Designing a nanobody against a Paenibacillus carrier domain

The target is a carrier domain-containing protein from Paenibacillus, and the sequence used may be just one domain of it. The site is a mostly helical surface that brings both ends of the chain together with a short acidic stretch from the middle.

Target sequence: MTILERIRINLEENGIEISEDGSLVNVDSMSFISSIVCIEQEFEIEFPDGYLLIEEMSNIESLNYIVTQIISDQFCD

Starting nanobody sequence: QVQLQESGGGVVGPGGSLRLACAFSGRTSDIKDIAWFRQTPGEERDFVAAIRMRDGTTSYGDFVEGRFTITRDNAKNTVNLQMNFLKPEDTADYYCAALVIDSGGRRYNYWGQGTQVTVSS

Co-folded model of the target and the binder:
């Protein structure tokens, strides 16, 4: 399962809808934070504080890129 | 300390298959994850796949599109990457890497030398 597919499942399980263009819809602060926590647990990562802004994480493609970079960075100094 | 050695690279035609292996040795009990990356000259490394050693959970990059499978063989201390339906854009040096977290929570990473995969028509 790709990182994107796993992210999608996490978002949907937290009640977030994803439009055809990848935009996150029906997002409130509680559902977003719950999703971030679930993603952090799923991938065993920690989002930097700068990535916890809803507006920067308003699209699944952007979120997928960020998660992939965090995972990749764990293997780099 | 962990040592990694890749093998299995080669030249194949489009649609072909290759099986890469990453043999790991040394202090292997502290390995958290083993991952495959790939790199073409002049570009940044791309994440391909990872496996979590604790529970076997796998992650794949989007470009994989279900074509690659990462597995481990505990008896041989290897992590393998089965690559199917290969495309010319899969041509790259493939590297395995290990993420180690010691008992004090410190992070270390180790890299192999790489193995070349060439997909040509």

Every structure and binding effect here comes from computation, and none is measured. Residues are numbered sequentially along each chain, not by an antibody scheme.

In the starting model, binder residues D33, A35, F37, A97, L99, N109 and W111 surround target F75. Binder K32, R52 and R54 form salt bridges with target E44, and framework residue F47 rests against target I3, T68 and I71. Each mutant is built from the working design, the best so far, and compared with it. Substitutions are always in the binder.

1. Is R54N + L99Y + N109S expected to weaken or strengthen the binder's grip? Prediction: It weakens it greatly. In CDR2, R54 pairs with target E44. In CDR3, L99 lies against target Q74 and F75, while N109 touches target F75 and C76 and hydrogen bonds to D77. The mutant has no reliable bound model, so the loss of charge, the bulkier ring and the shorter serine are all possible causes.

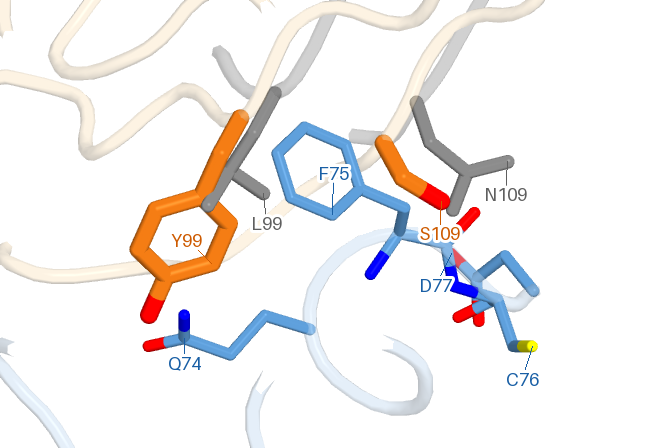
N109S and L99Y near target Q74, F75, C76 and D77, with old side chains gray, new ones orange and target residues blue. Dashes in these pictures mark polar contacts in a single prediction; a bond that most other predictions lack is treated as absent in the text.

2. Does the R54V + L99V + N109H mutant gain or lose predicted affinity? Prediction: It loses a great deal. Valine cannot keep the salt bridge from R54 to target E44, and it offers less reach than L99 toward target F75. Histidine adds a ring beside that same phenylalanine. With the complex uncertain, these explanations remain inferences.

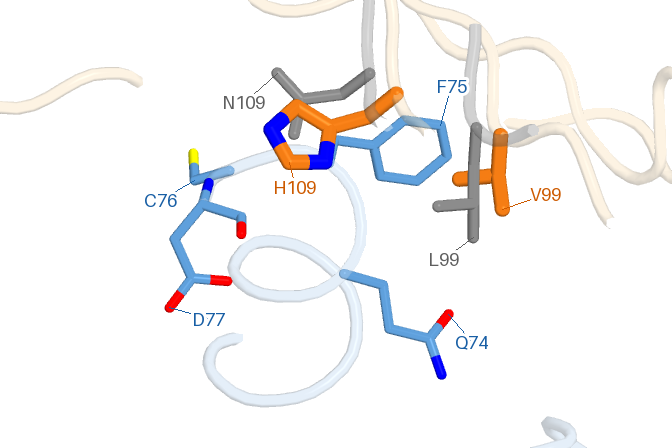
N109H and L99V beside target Q74, F75, C76 and D77.

3. Is R54S + G56D predicted to bind more strongly? Prediction: No, it appears to bind more weakly. CDR2 gives up its R54 salt bridge and gains an acid at position 56, where glycine makes no lasting contact. A more negative loop may suit target E44 poorly in this starting orientation, but the mutant cannot be placed well enough to tell.

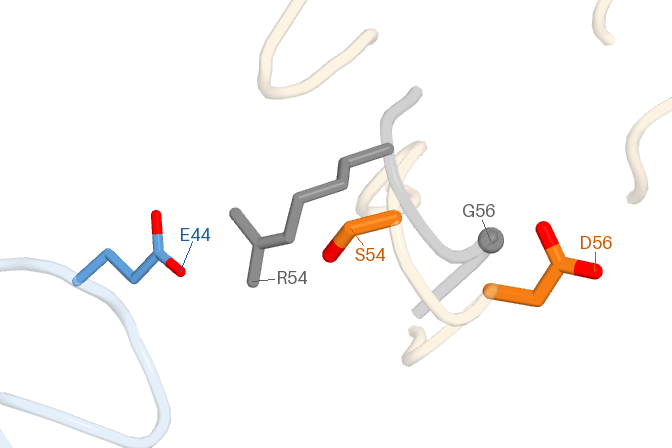
R54S and G56D, shown with target E44.

4. Consider K32Y + T58E. Does it raise, lower or preserve modelled binding? Prediction: It lowers it sharply, leaving no dependable bound arrangement. Tyrosine cannot replace the salt bridge between K32 in CDR1 and target E44. T58 in CDR2 hydrogen bonds to target R6 through its backbone, so the old contacts say little about the effect of glutamate.

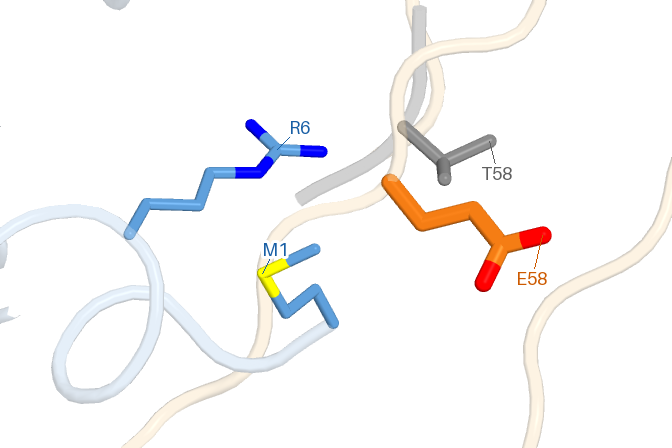
T58E near target M1 and R6.

5. Should we expect R52H + R107I to weaken or strengthen the grip? Prediction: It weakens it severely. R52 in CDR2 sits near the like charge of target R6, but it also pairs with target E44 and hydrogen bonds to the E42 backbone. R107 in CDR3 only grazes target Q74. Histidine, shorter and mostly neutral, probably cannot do the work of R52, though the mutant's placement is unresolved.

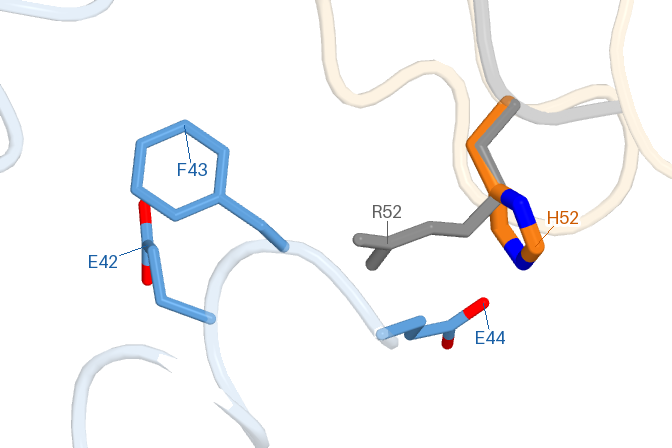
R52H overlaid on the earlier design's pose, with target E42, F43 and E44.

6. Tell me whether D33W + I34M + R54E gains or loses predicted affinity. Prediction: It gains a great deal, and becomes the working design. In CDR1, D33 touches only target F75, whereas W33 spans target I3, I71 and F75. Replacing a charge with a broad aromatic ring on this hydrophobic patch plausibly drives the gain, although the substitutions are not tested apart. M34 just brushes target F75. E54 has no stable contact, so the old R54 salt bridge is dispensable here.

The binder also shifts. Its F47 leaves target I3 and I71 and meets S72, its R52 now pairs with target E42, and its T57 reaches target T2. Binder K32 loosens its contact with target E44.

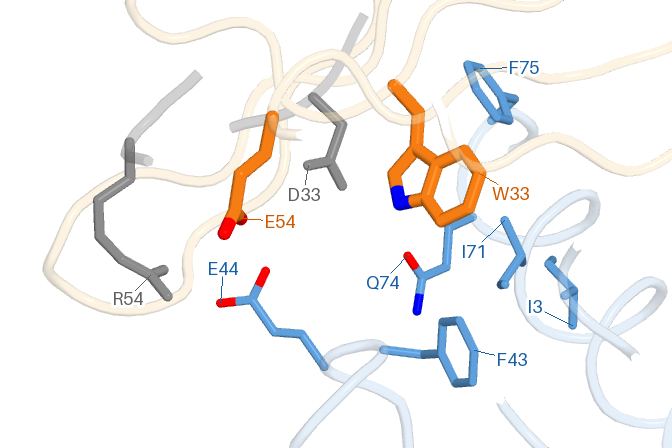
D33W and R54E with target I3, F43, E44, I71, Q74 and F75.

7. Is the W33I + S103P mutant predicted to bind more strongly? Prediction: No, it appears to bind far more weakly, and no trustworthy complex emerges. Isoleucine is hydrophobic but probably too small to cover target I3, I71 and F75 as W33 does. S103 has no consistent target contact, though proline could reshape CDR3.

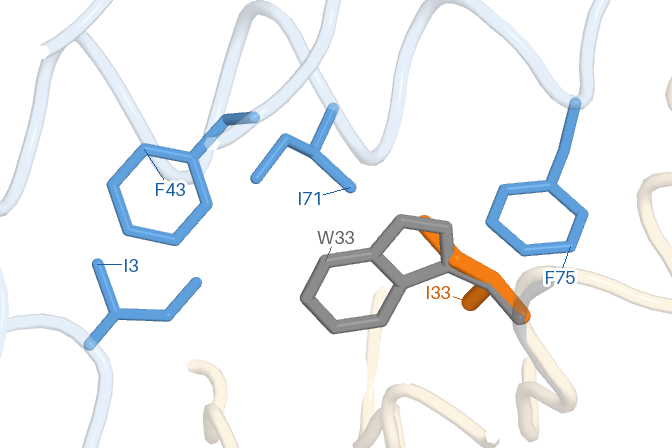
W33I superimposed on the earlier pose, among target I3, F43, I71 and F75.

8. Consider A35R + T58L. Does it raise, lower or preserve computed binding? Prediction: It lowers it greatly. A35 in CDR1 sits against target F75, where a long, charged arginine is unlikely to fit. T58 now makes backbone hydrogen bonds with the backbone of target M1 and I3, which leucine could in principle keep. The model is too uncertain to show what gives way.

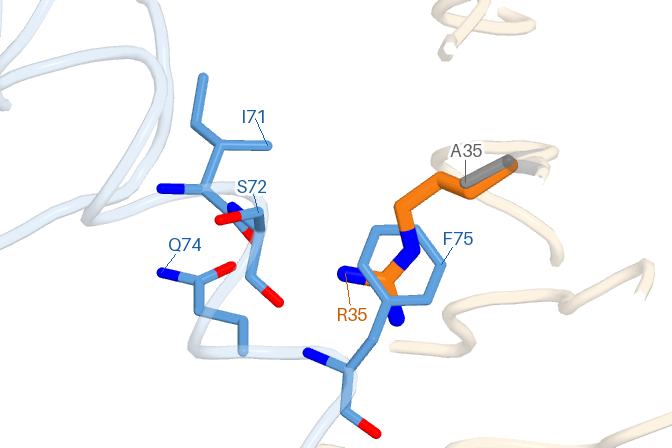
A35R laid onto the earlier pose, near target I71, S72, Q74 and F75.

9. Does K32R + W33M weaken or strengthen the modelled grip? Prediction: It weakens it substantially. R32 rests against target E44, which K32 only skims. M33 keeps target I71 and F75 but loses I3, suggesting that a slender side chain cannot span the patch. Elsewhere, binder T57 trades target T2 for R6, and binder R107 stops leaning on target Q74.

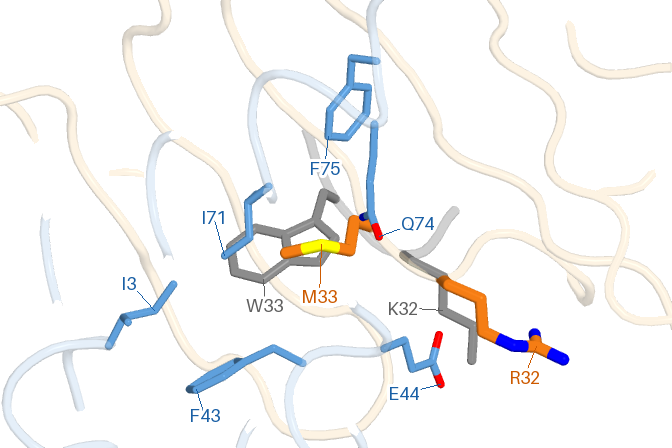
W33M and K32R with target I3, E44, I71 and F75.

10. Does I101F + N109G gain or lose affinity in the model? Prediction: It gains affinity, and both CDR3 substitutions are carried forward. F101 lies against target E44 as I101 does, perhaps offering a broader surface. G109 gives up the hydrogen bonds from N109 to target D77 and the F75 backbone, retaining only a glancing touch on F75. Glycine may ease the loop's conformation, but the contacts do not explain the gain.

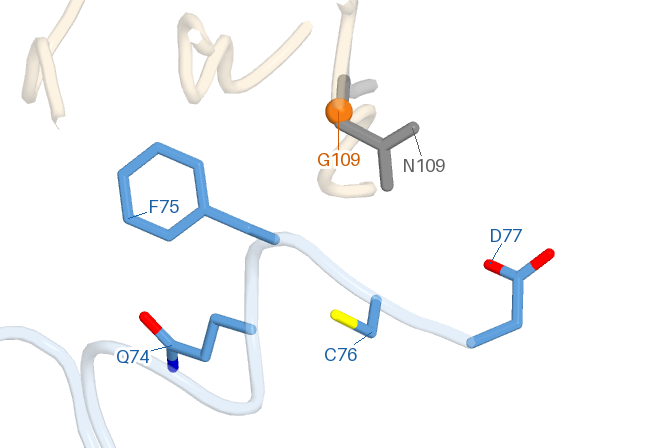
N109G beside target Q74, F75, C76 and D77.

11. Is W33Y + R52K expected to bind more strongly? Prediction: No, it appears to bind much more weakly, with no clear docking position. Both substitutions look conservative. Tyrosine, however, covers less area than W33 over target I3, I71 and F75. Lysine keeps the charge of R52 but lacks its forked guanidinium group, which may be needed to hold both the side chain and the backbone of target E42.

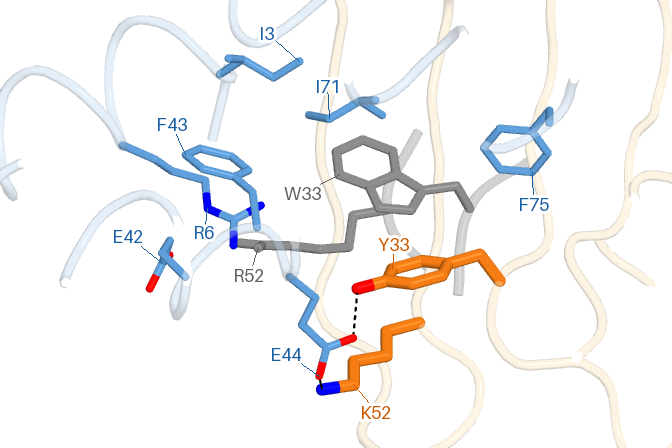
W33Y and R52K with target I3, R6, E42, I71 and F75.

12. Consider R52H + S59H. Does it raise, lower or preserve predicted binding? Prediction: It lowers it steeply. Histidine is unlikely to keep the salt bridge from R52 to target E42. S59 in CDR2 tucks against target I3 and hydrogen bonds to T68, so a ring there may be crowded. Neither idea can be checked, since the mutant's orientation is uncertain.

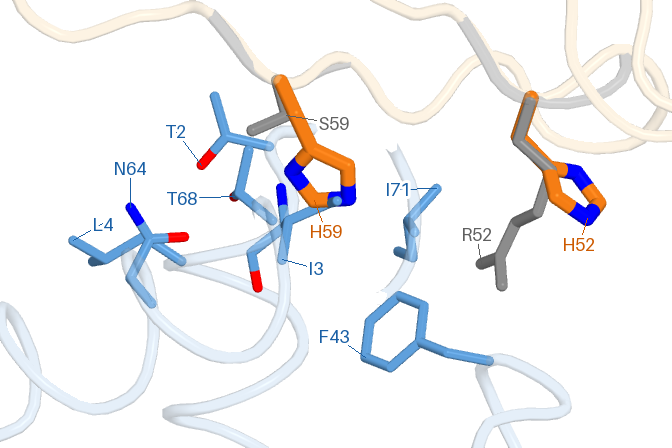
S59H and R52H overlaid on the earlier pose, near target I3, F43, N64 and T68.

13. Could you advise whether W33T + S59N + A97R weakens or strengthens the computed grip? Prediction: It weakens it drastically, and no credible complex results. Threonine removes most of the surface that W33 presents to target I3, I71 and F75. Asparagine adds bulk beside target I3 and T68, and arginine replaces the small CDR3 alanine against target F75. Any of these could spoil the fit.

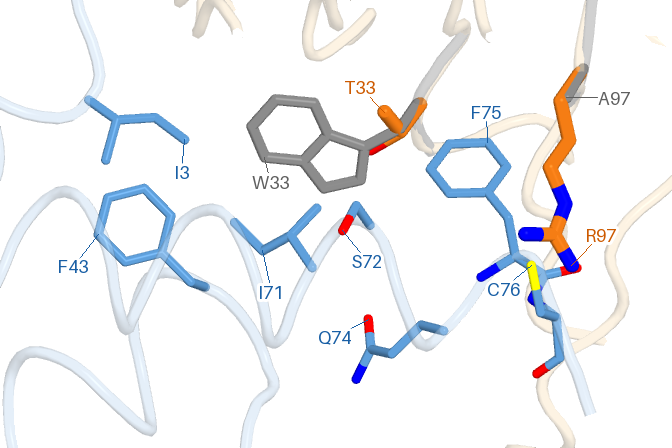
W33T and A97R superimposed on the earlier pose, with target I3, I71, S72 and F75.

14. Tell me whether A35M + G109I gains or loses modelled affinity. Prediction: It loses heavily. A35 and G109 both border target F75, and both become larger and more hydrophobic. The mutant cannot be placed reliably, but a reasonable inference is that the target's ring needs room here more than extra nonpolar surface.

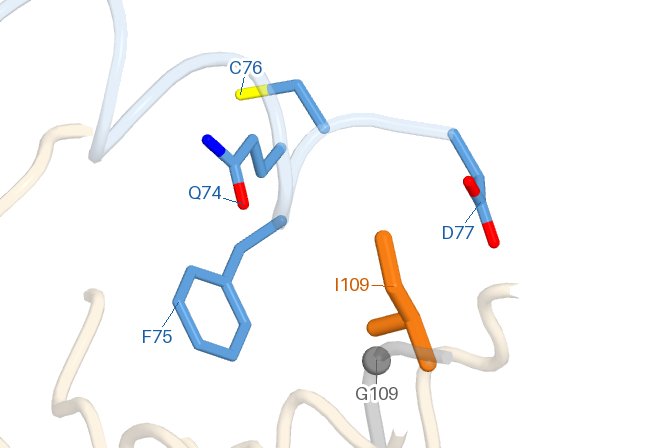
G109I next to target Q74, F75, C76 and D77.

15. Is S59G + R107K predicted to bind more strongly? Prediction: Yes, it appears to, and it becomes the working design. G59 loses the serine's hydrogen bond to target T68 and only brushes I3. K107 still lies against target Q74, but hydrogen bonds to the target backbone at E44, where R107 uses Q74 and C76. Binder W33 now also reaches target F43. A smaller residue at 59 may let the surfaces settle together, though lysine could equally be responsible.

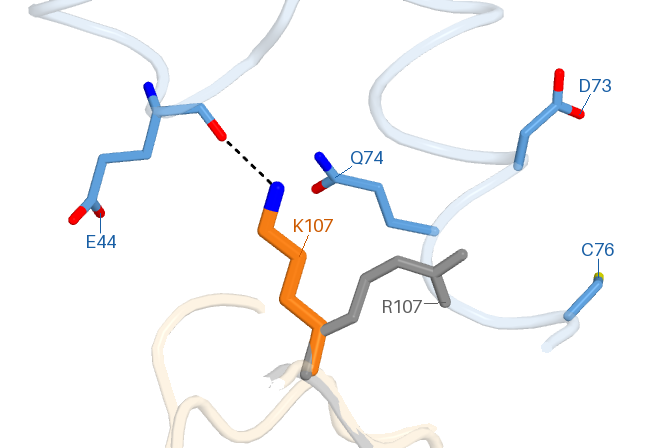
R107K with target E44, D73, Q74 and C76.

16. Consider T57Y + A98V. Does it raise, lower or preserve expected binding? Prediction: It lowers it greatly. T57 in CDR2 nestles against target T2 and I3, whereas Y57 meets target M1, R6 and F43. Like alanine, V98 in CDR3 hardly touches target F75. Binder R52 is no longer close to target R6, but binder D55 approaches target E42. That new repulsion and the lost I3 contact may outweigh what the tyrosine adds.

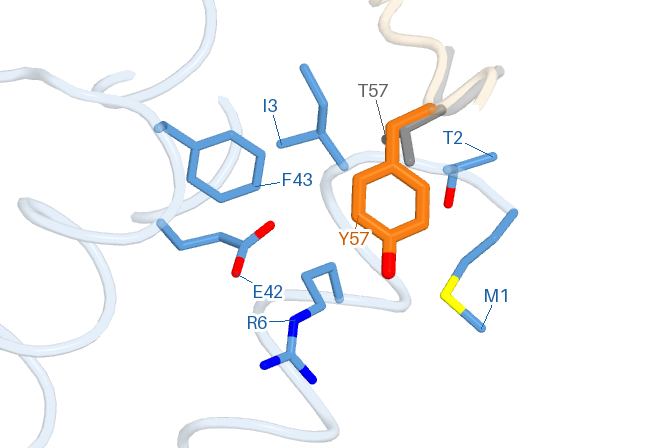
T57Y among target M1, T2, I3, R6, E42 and F43.

17. Does M34F + L99V + K107N weaken or strengthen the predicted grip? Prediction: It weakens it. Position 34 still only grazes target F75, and V99 keeps leucine's contacts with target Q74 and F75. N107 stays against target Q74 but loses the hydrogen bond to the E44 backbone. Binder K32 also loses its salt bridge to target E44, while binder F101 gains contact with target Q74. A looser hold on E44 is a plausible cause.

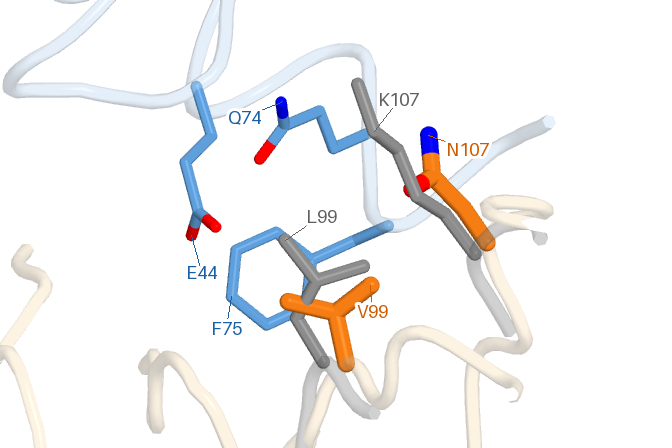
L99V and K107N with target E44, Q74 and F75.

The best design overall is mutant 15, which carries D33W + I34M + R54E + S59G + I101F + R107K + N109G. It is predicted to bind far more strongly than the starting nanobody, and its interface is modelled with confidence.

Final nanobody sequence: QVQLQESGGGVVGPGGSLRLACAFSGRTSDIKWMAWFRQTPGEERDFVAAIRMEDGTTGYGDFVEGRFTITRDNAKNTVNLQMNFLKPEDTADYYCAALVFDSGGRKYGYWGQGTQVTVSS

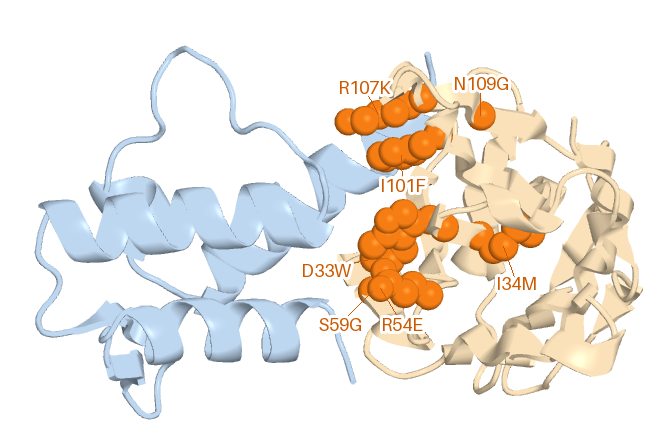
The whole final complex, with the target pale blue, the binder pale orange and side chains that differ from the start as orange spheres.

What does this target want from a binder? Every mutant combines substitutions, so preferences at single positions are inferences. The predictions favor covering the hydrophobic patch of target I3, F43, I71 and F75 with tryptophan at binder position 33. They also favor enclosing target F75 with binder F37, L99 and W111, while keeping binder A35, A97 and G109 small.

Along the acidic edge, they favor binder R52 against target E42, and binder K32, F101 and K107 around target E44. At the target's N-terminus, they favor a compact CDR2, with T57 against target T2 and I3, T58 pairing backbone to backbone, and glycine at 59.

The predictions argue against shrinking binder W33, replacing R52 even with lysine, crowding target F75, adding bulk at binder positions 57 to 59, or bringing an acid close to target E42. Not every polar contact needs saving, since the best design does without those that R54, S59 and N109 once made.